The binder covers a stretch of β-strands and adjoining loops on Cren7, a chromatin protein from the archaeon Acidilobus. Valines, leucines, a methionine and a tryptophan lie on this surface, along with several lysines and arginines. The binder is a helical miniprotein of 86 residues that meets it mainly through its first and fourth helices.

The target sequence: MAQNLELVKEWVITRKPARVEVGLFELPDGKRRVMSLKKGQEAGYKLIKSWTLAPKHVKALKAQLFRDKSTGKYVRKIVPA

The starting binder: SKKKELAEFKNGVKKIIDLLPISKRVKRVLYSFVDELLDIAENYSLEEFQIRLPIAAKEYMKDKDASDYIEEIAQMVKDFVEIIMQ

Computed backbone of the complex, before any changes:
């Protein structure tokens, strides 16, 4: 009964990709540690190398607006693009 | 020691993986990948590690959700291993 939804409109939602900035730091005792870039820089450790962990592909989302043909109500859904 | 340094690096990378916006299942796949690479680094020469790393990465790339991160994590491990085993 409630499955009588007609797709009215859809559009892509642009989102910032999730990412983590990572650093390899040299500590004062000469040891090397991996931590977030922010953490190591706030500690004042010497940066040796950095990387960015982010999704290889940005996974876009889309909004879909449906109309329930039986009630005339609009329903919004967010789905992978 | 090299073994201790590899273990501390592994732990650090796992903490970074914990920050990613991914499911617990995907985190466990990435942990397993890191474990495998560092086991290789511990038990083989640098040259053999460099040969084996892309082979392992290819297998883990089969997981579509984990594949977004496999190449970057492989690069992190590769870079670290090359720094410490020169």
């Amino acid at each position: 009964m409630a499955q009588n939804l007609e797709l009215v409109k859809e559009w892509v939602i642009t989102r910032k990709p999730a990412r983590v900035e990572v650093g390899l730091f040299e500590l004062p005792d000469g040891k090397r540690r991996v931590m977030s870039l922010k953490k190591g820089q706030e500690a004042g450790y010497k940066l040796i190398k950095s990387w960015t962990l982010a999704p290889k592909h940005v996974k876009a989302l889309k909004a879909q607006l449906f109309r329930d043909k039986s009630t005339g109500k609009y329903v919004r859904k967010i789905v992978p693009a | 020691s090299k073994k201790k340094e590899l273990a501390e690096f592994k732990n650090g990378v796992k903490k970074i993986i914990d920050l990613l916006p991914i499911s617990k299942r995907v985190k466990r796949v990435l942990y397993s990948f890191v474990d495998e690479l560092l086991d290789i680094a511990e038990n083989y020469s640098l040259e053999e590690f460099q040969i084996r790393l892309p082979i392992a990465a290819k297998e883990y790339m089969k997981d579509k959700d984990a594949s977004d991160y496999i190449e970057e994590i492989a690069q992190m491990v590769k870079d670290f291993v090359e720094i410490i085993m020169q």

Every structure and every shift in binding described here comes from a computer prediction, and none is measured. Each design is compared with the reference, the best binder up to that point, which at first is the starting sequence. Target residues are always marked as such, and all others belong to the binder.

On helix 4, Y69 rests against target A54 and P55, while D79 forms a salt bridge with target K49 and a hydrogen bond with target W51. Judge Y69R+D79E: does predicted binding drop? Yes, it drops. E79 keeps the aspartate's interactions, but R69 only grazes the target, and D68 loses its contact with target P55. The missing aromatic ring is the likelier cause, though the two changes are not separated.

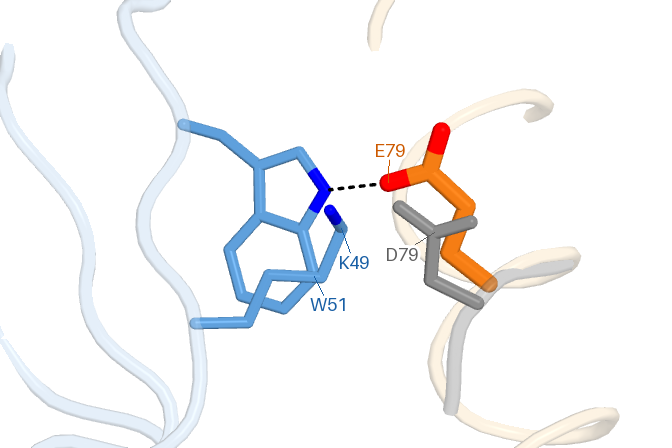
D79E beside target K49 and W51, with the old side chain in gray, the new one in orange and target residues in blue. Only one of the repeated predictions is pictured each time, with dashes for its possible hydrogen bonds; a bond that most other predictions lack is treated as absent in the text.

F49, on helix 3, makes no lasting contact with Cren7. Is F49L good or bad for binding? Good, by the prediction, and this design becomes the reference. L49 also stays clear of the target, but Y69 now reaches target L53. The smaller side chain may let the helices settle differently, although the contacts do not establish this.

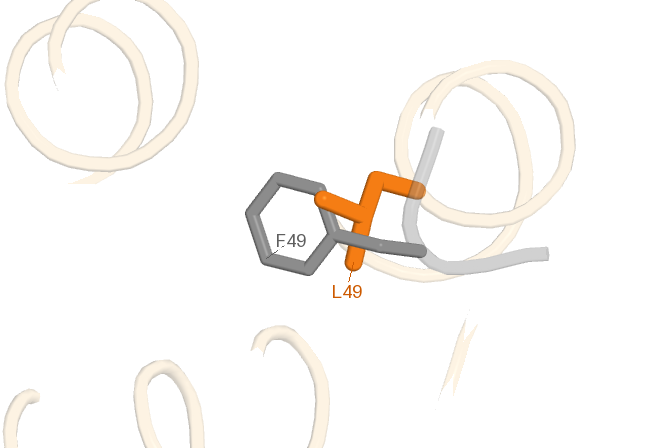
F49L, with no target residue near enough to be drawn.

G12, on helix 1, just brushes target V34, and Y31, on helix 2, has no steady partner on the target. Compare G12S+Y31K with the reference: which is expected to bind more tightly? The reference is. S12 sits against target V34, and D68 gains a hydrogen bond to the backbone of target K56. These added contacts do not explain the loss, and this design alone cannot assign it to either change.

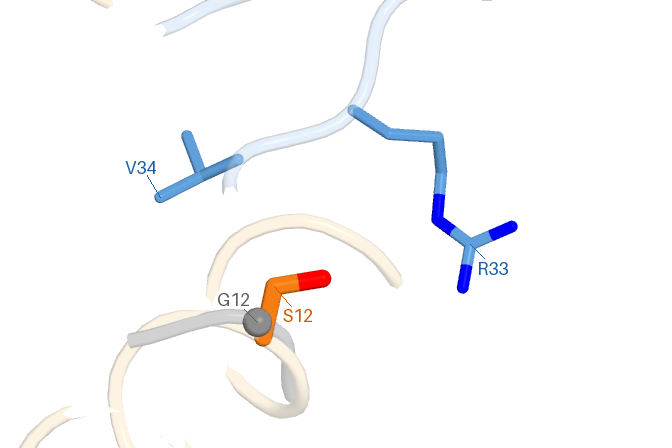
G12S next to target R33 and V34.

The same glycine, at the edge of target V34, now changes together with E72, which leans on target L53 from helix 4. Can you tell whether G12S+E72N damages the interface? Yes, predicted binding suffers. Yet S12 hydrogen-bonds to the backbone of target V34, and N72 to that of target A54. Serine is common to both weaker designs, which suggests that even a small side chain here hinders the close approach of helix 1.

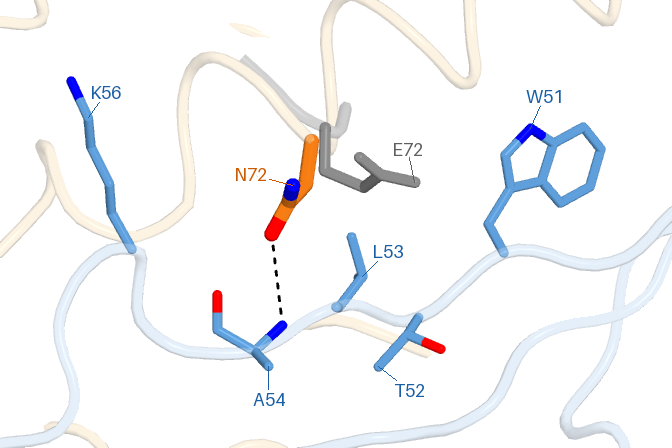
E72N among target W51, T52, L53, A54 and K56.

E5, on helix 1, forms a salt bridge with target R32, and E71, on helix 4, lightly touches target K56. What consequence does E5H+E71K have? Modelled binding becomes much weaker. Neither new residue holds a contact with the target, and E8 stops packing against target R33. Removing two acids beside a basic surface plausibly costs electrostatic attraction, though the share of each is unknown.

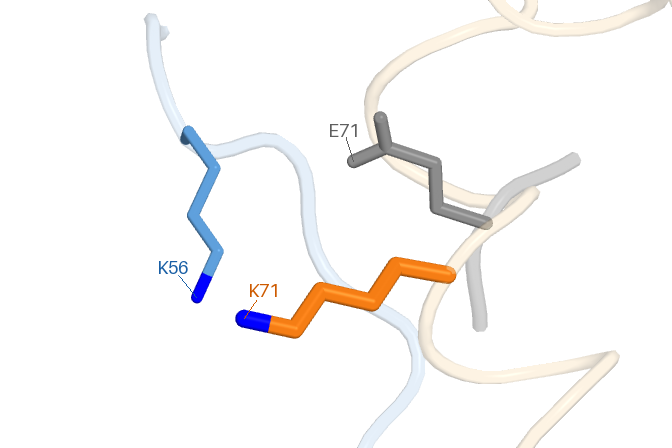
E71K and target K56.

L20, in the loop after helix 1, nestles against target V20. Is predicted binding better after L20R, or not? It is not; it is far worse. The binder can no longer be placed reliably, so there are no new contacts to read. A likely reason is that arginine brings a charge, which needs water or a polar partner, into a nonpolar contact.

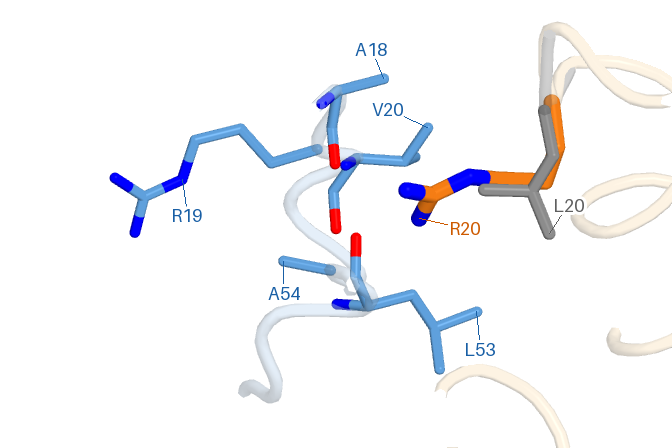
L20R laid onto the earlier design's pose, near target A18, R19, V20, L53 and A54.

I16 reaches from helix 1 to target V22, M35 and S36. Judge I16Y: does modelled binding fall? Yes, it falls steeply. Again no trustworthy arrangement of the complex emerges. Tyrosine is longer than isoleucine and ends in a hydroxyl, and the space between helix and strands probably cannot accommodate it.

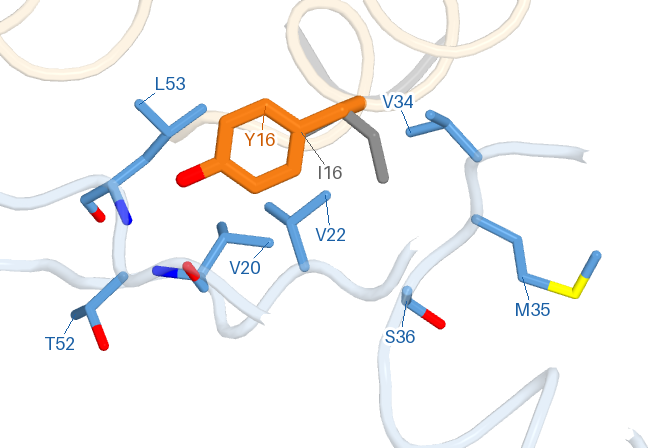
I16Y laid onto the earlier design's pose, with target residues including V22, M35 and S36.

Y31, which has no lasting target contact, now changes alone. Is Y31K good or bad for predicted binding? Neither, and the reference stays. K31 finds no partner on the target, while D68 again gains a hydrogen bond to the backbone of target K56. Since lysine is tolerated by itself, G12S is the probable source of the loss in G12S+Y31K.

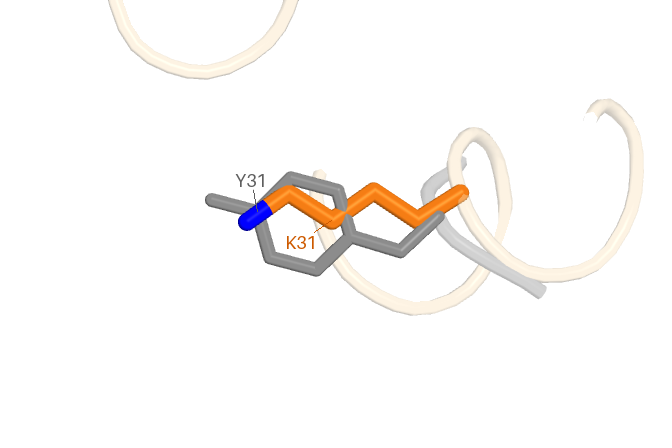
Y31K, with no target residue within drawing range.

On helix 4, D68 lies against target P55, and M76 against target W51 and L53. Which is predicted to bind more tightly, D68E+M76H or the reference? The reference, by a wide margin. The new design has no dependable placement on Cren7. Putting a polar histidine on a hydrophobic patch seems more disruptive than lengthening an acid, but either change could contribute.

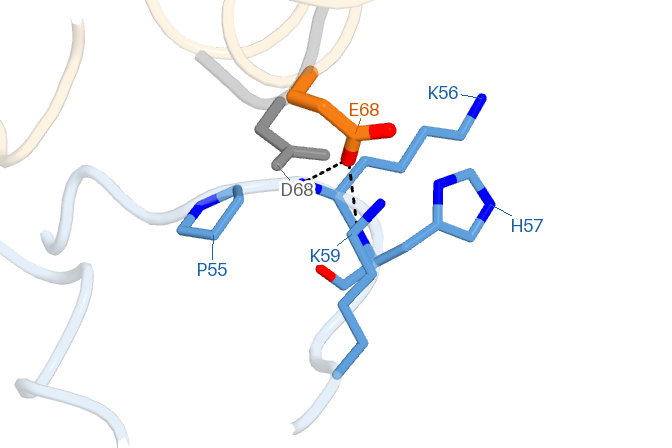
D68E beside target P55, K56, H57 and K59.

E71 skims target K56, while D79 touches target K49 and hydrogen-bonds to target W51. Would you say E71K+D79W harms the interface? Yes, binding is expected to suffer. W79 lies against both of the aspartate's neighbours but loses the hydrogen bond, and K71 puts a positive charge near target K56. Repulsion and the lost bond may both count.

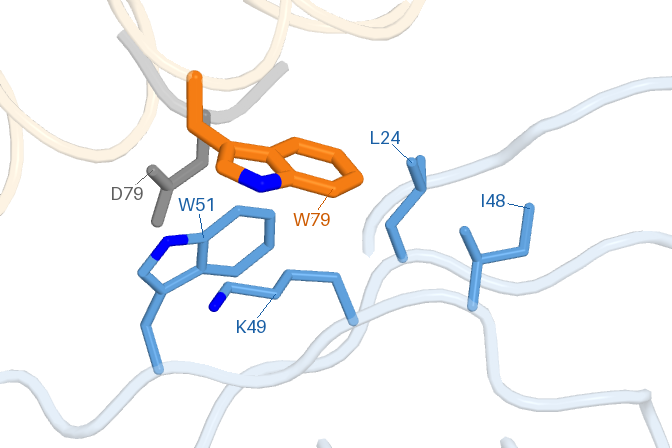
D79W with target L24, I48, K49 and W51.

E8, on helix 1, lies along target R33 and forms a salt bridge with it. What does E8Q do to predicted binding? Essentially nothing, and the change is not kept. Glutamine preserves the packing without the charge, so this particular salt bridge appears dispensable.

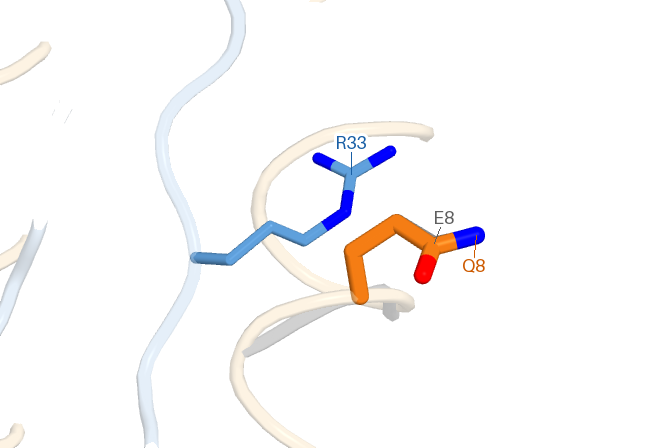
E8Q next to target R33.

E8 pairs with target R33, and its neighbour F9 presses on target V34. Is binding better after E8D+F9M, or not? Not better; it is predicted to be about the same, so the reference stands. D8 retains the salt bridge, M9 still covers target V34, and I83 picks up target L24. Each replacement seems similar enough to do the old residue's job.

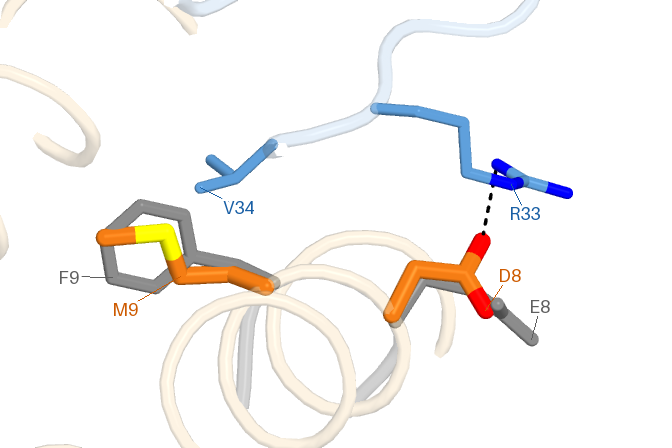
E8D+F9M beside target R33 and V34.

V13, on helix 1, makes only glancing contact with target V34, and F80, on helix 4, rests on target L24. Judge V13I+F80L: does computed binding drop? No, it climbs, and both changes enter the reference. I13 still only grazes target V34, but L80 meets target L24, V34 and W51, and F9 extends to target L24 and R32. The hydrophobic side chains appear to fit together better, though neither change can take the credit alone.

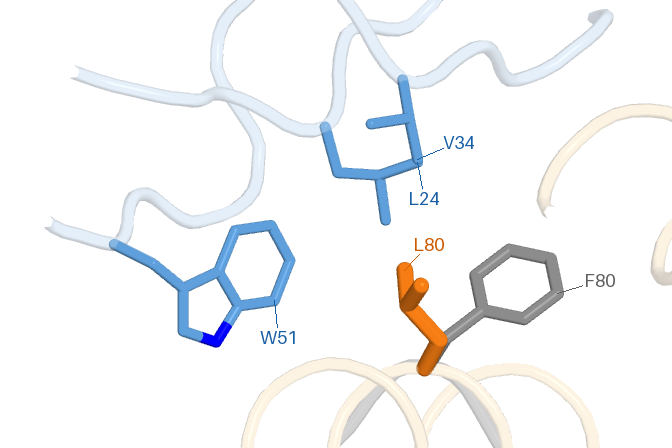
F80L among target L24, V34 and W51.

E5 still pairs with target R32, and the new I13 sits at the fringe of target V34. Is E5K+I13S good or bad for binding? Very bad, according to the prediction. K5 loses the salt bridge, while S13 remains marginal to the interface. F9 also lets go of target R32, and Y69 of target L53. Both designs that remove E5 fare badly, which points to its charge, but serine may also loosen the packing around position 13.

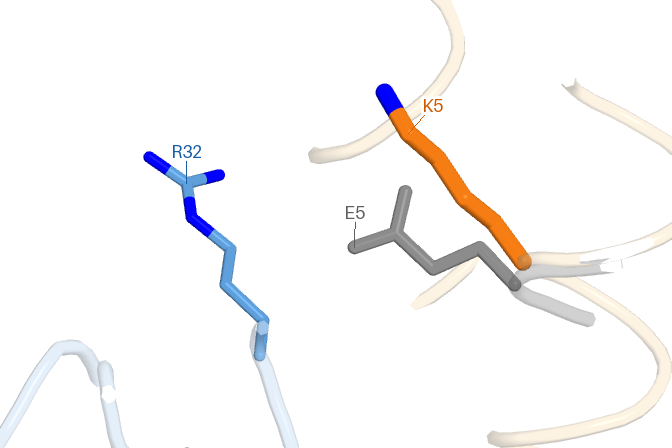
E5K and target R32.

K10, on helix 1, has no steady target contact, and E72 now only brushes target T52 and L53. Set K10L+E72N against the reference: which is modelled to bind more tightly? K10L+E72N, which becomes the reference. N72 lies against target L53 and hydrogen-bonds to the backbone of target A54, while L10 stays off the target. The short amide probably suits this backbone, although leucine could help indirectly. The same bond appears in G12S+E72N, which adds to the suspicion that serine causes that loss.

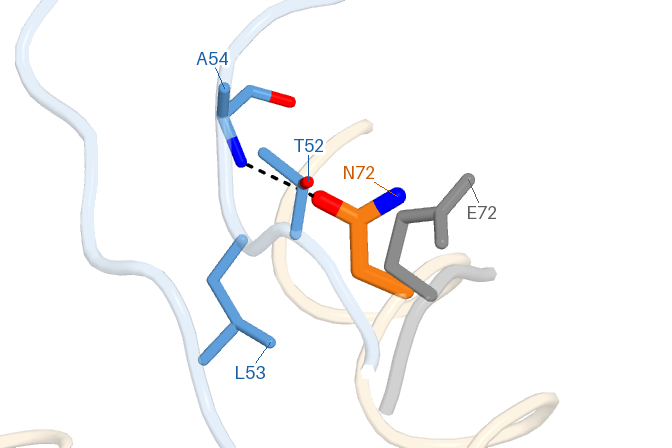
E72N beside target T52, L53 and A54.

I16 now contacts target V20, V22, M35 and S36, and L19, a turn further along, grazes target V20 and S36. Can you tell whether I16F+L19S damages the interface? Yes, predicted binding suffers greatly. F16 gives up target M35 and reaches target L53, S19 holds no contact, and E8, L20 and Y69 each lose some packing. Together with I16Y, this suggests that an aromatic ring is too bulky at position 16, though L19S may add to the harm.

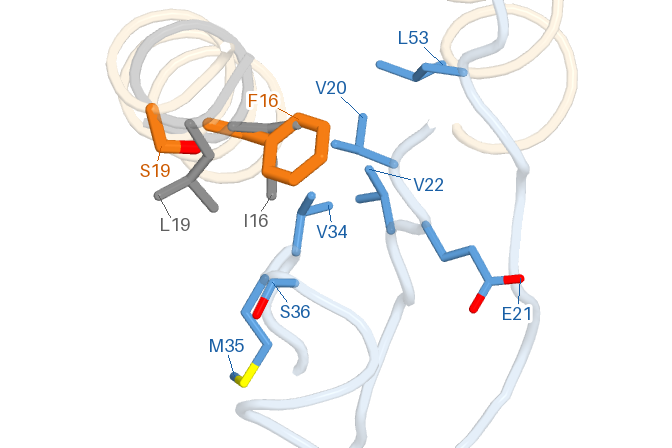
I16F+L19S with target residues including V20, V22, M35, S36 and L53.

K64 lies in a loop without a target partner, while L80 touches target L24, V34 and W51. What consequence does K64E+L80F have? None to speak of; modelled binding holds, and the reference is retained. F80 reaches only target L24, but F9 gains target W51, perhaps compensating. Leucine at position 80 therefore seems optional, and the earlier gain from V13I+F80L may owe something to I13.

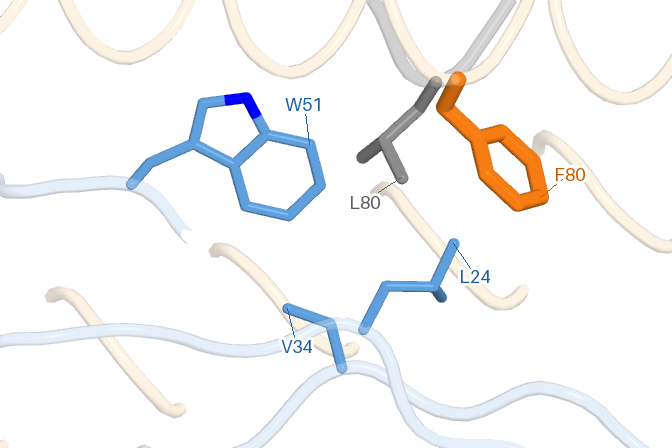
L80F among target L24, V34 and W51.

Neither D35, on helix 2, nor the loop residue K64 keeps up a contact with Cren7. Is predicted binding better after D35N+K64E, or not? Not better, just about unchanged, and neither change is kept. N35 and E64 also stay off the target, which probably explains why their altered charges matter so little.

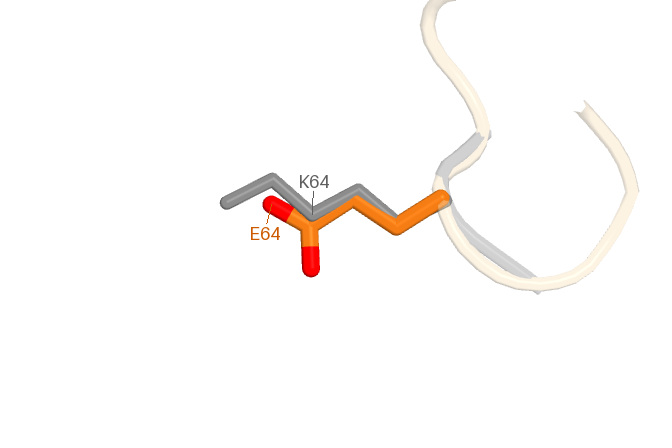
K64E, with no target residue close enough to appear.

The best design overall carries K10L+V13I+F49L+E72N+F80L. It is predicted to bind far better than the starting binder, and its interface is modelled with confidence.

Its sequence: SKKKELAEFLNGIKKIIDLLPISKRVKRVLYSFVDELLDIAENYSLEELQIRLPIAAKEYMKDKDASDYIENIAQMVKDLVEIIMQ

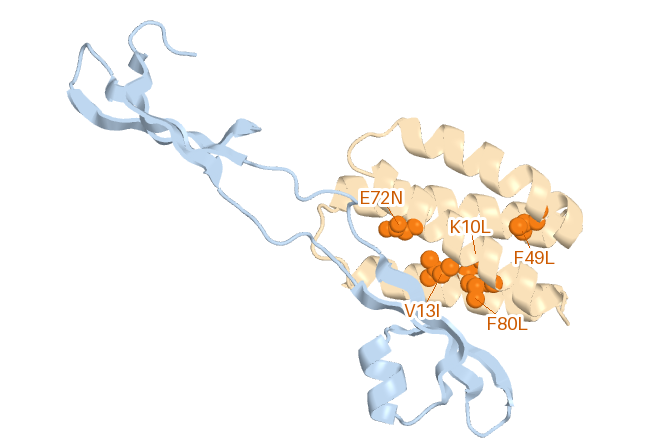
The whole final complex, with Cren7 in pale blue, the binder in pale orange and the side chains that differ from the start as orange spheres.

Against this face of Cren7, the predictions favor a closely fitted hydrophobic centre. I16 covers target V20, V22, M35 and S36, with L20 beside it on target R19 and V20. I73 and M76 meet target L53, and M76 also reaches target V22 and W51. F9 and L80 share target L24 and V34, and these positions are more forgiving, accepting methionine and phenylalanine respectively in the pairs tried. Nonpolar L10, I13 and L49 accompany predicted gains with little or no target contact, so the binder's own packing probably matters too.

Around that centre, the predictions favor an acid at position 5 for target R32, an acid at 71 for target K56, and a hydrogen-bond acceptor such as aspartate at 79 for target W51. They also favor tyrosine at 69 against target L53, A54 and P55, and probably asparagine at 72 for the backbone of target A54. The charge at position 8 is optional. They disfavor aromatic rings at 16, arginine at 20 and serine in place of G12. On the less certain evidence of paired changes, it is also best to avoid lysine at 5 or 71, arginine at 69, tryptophan at 79, and polar side chains at 13 or 76.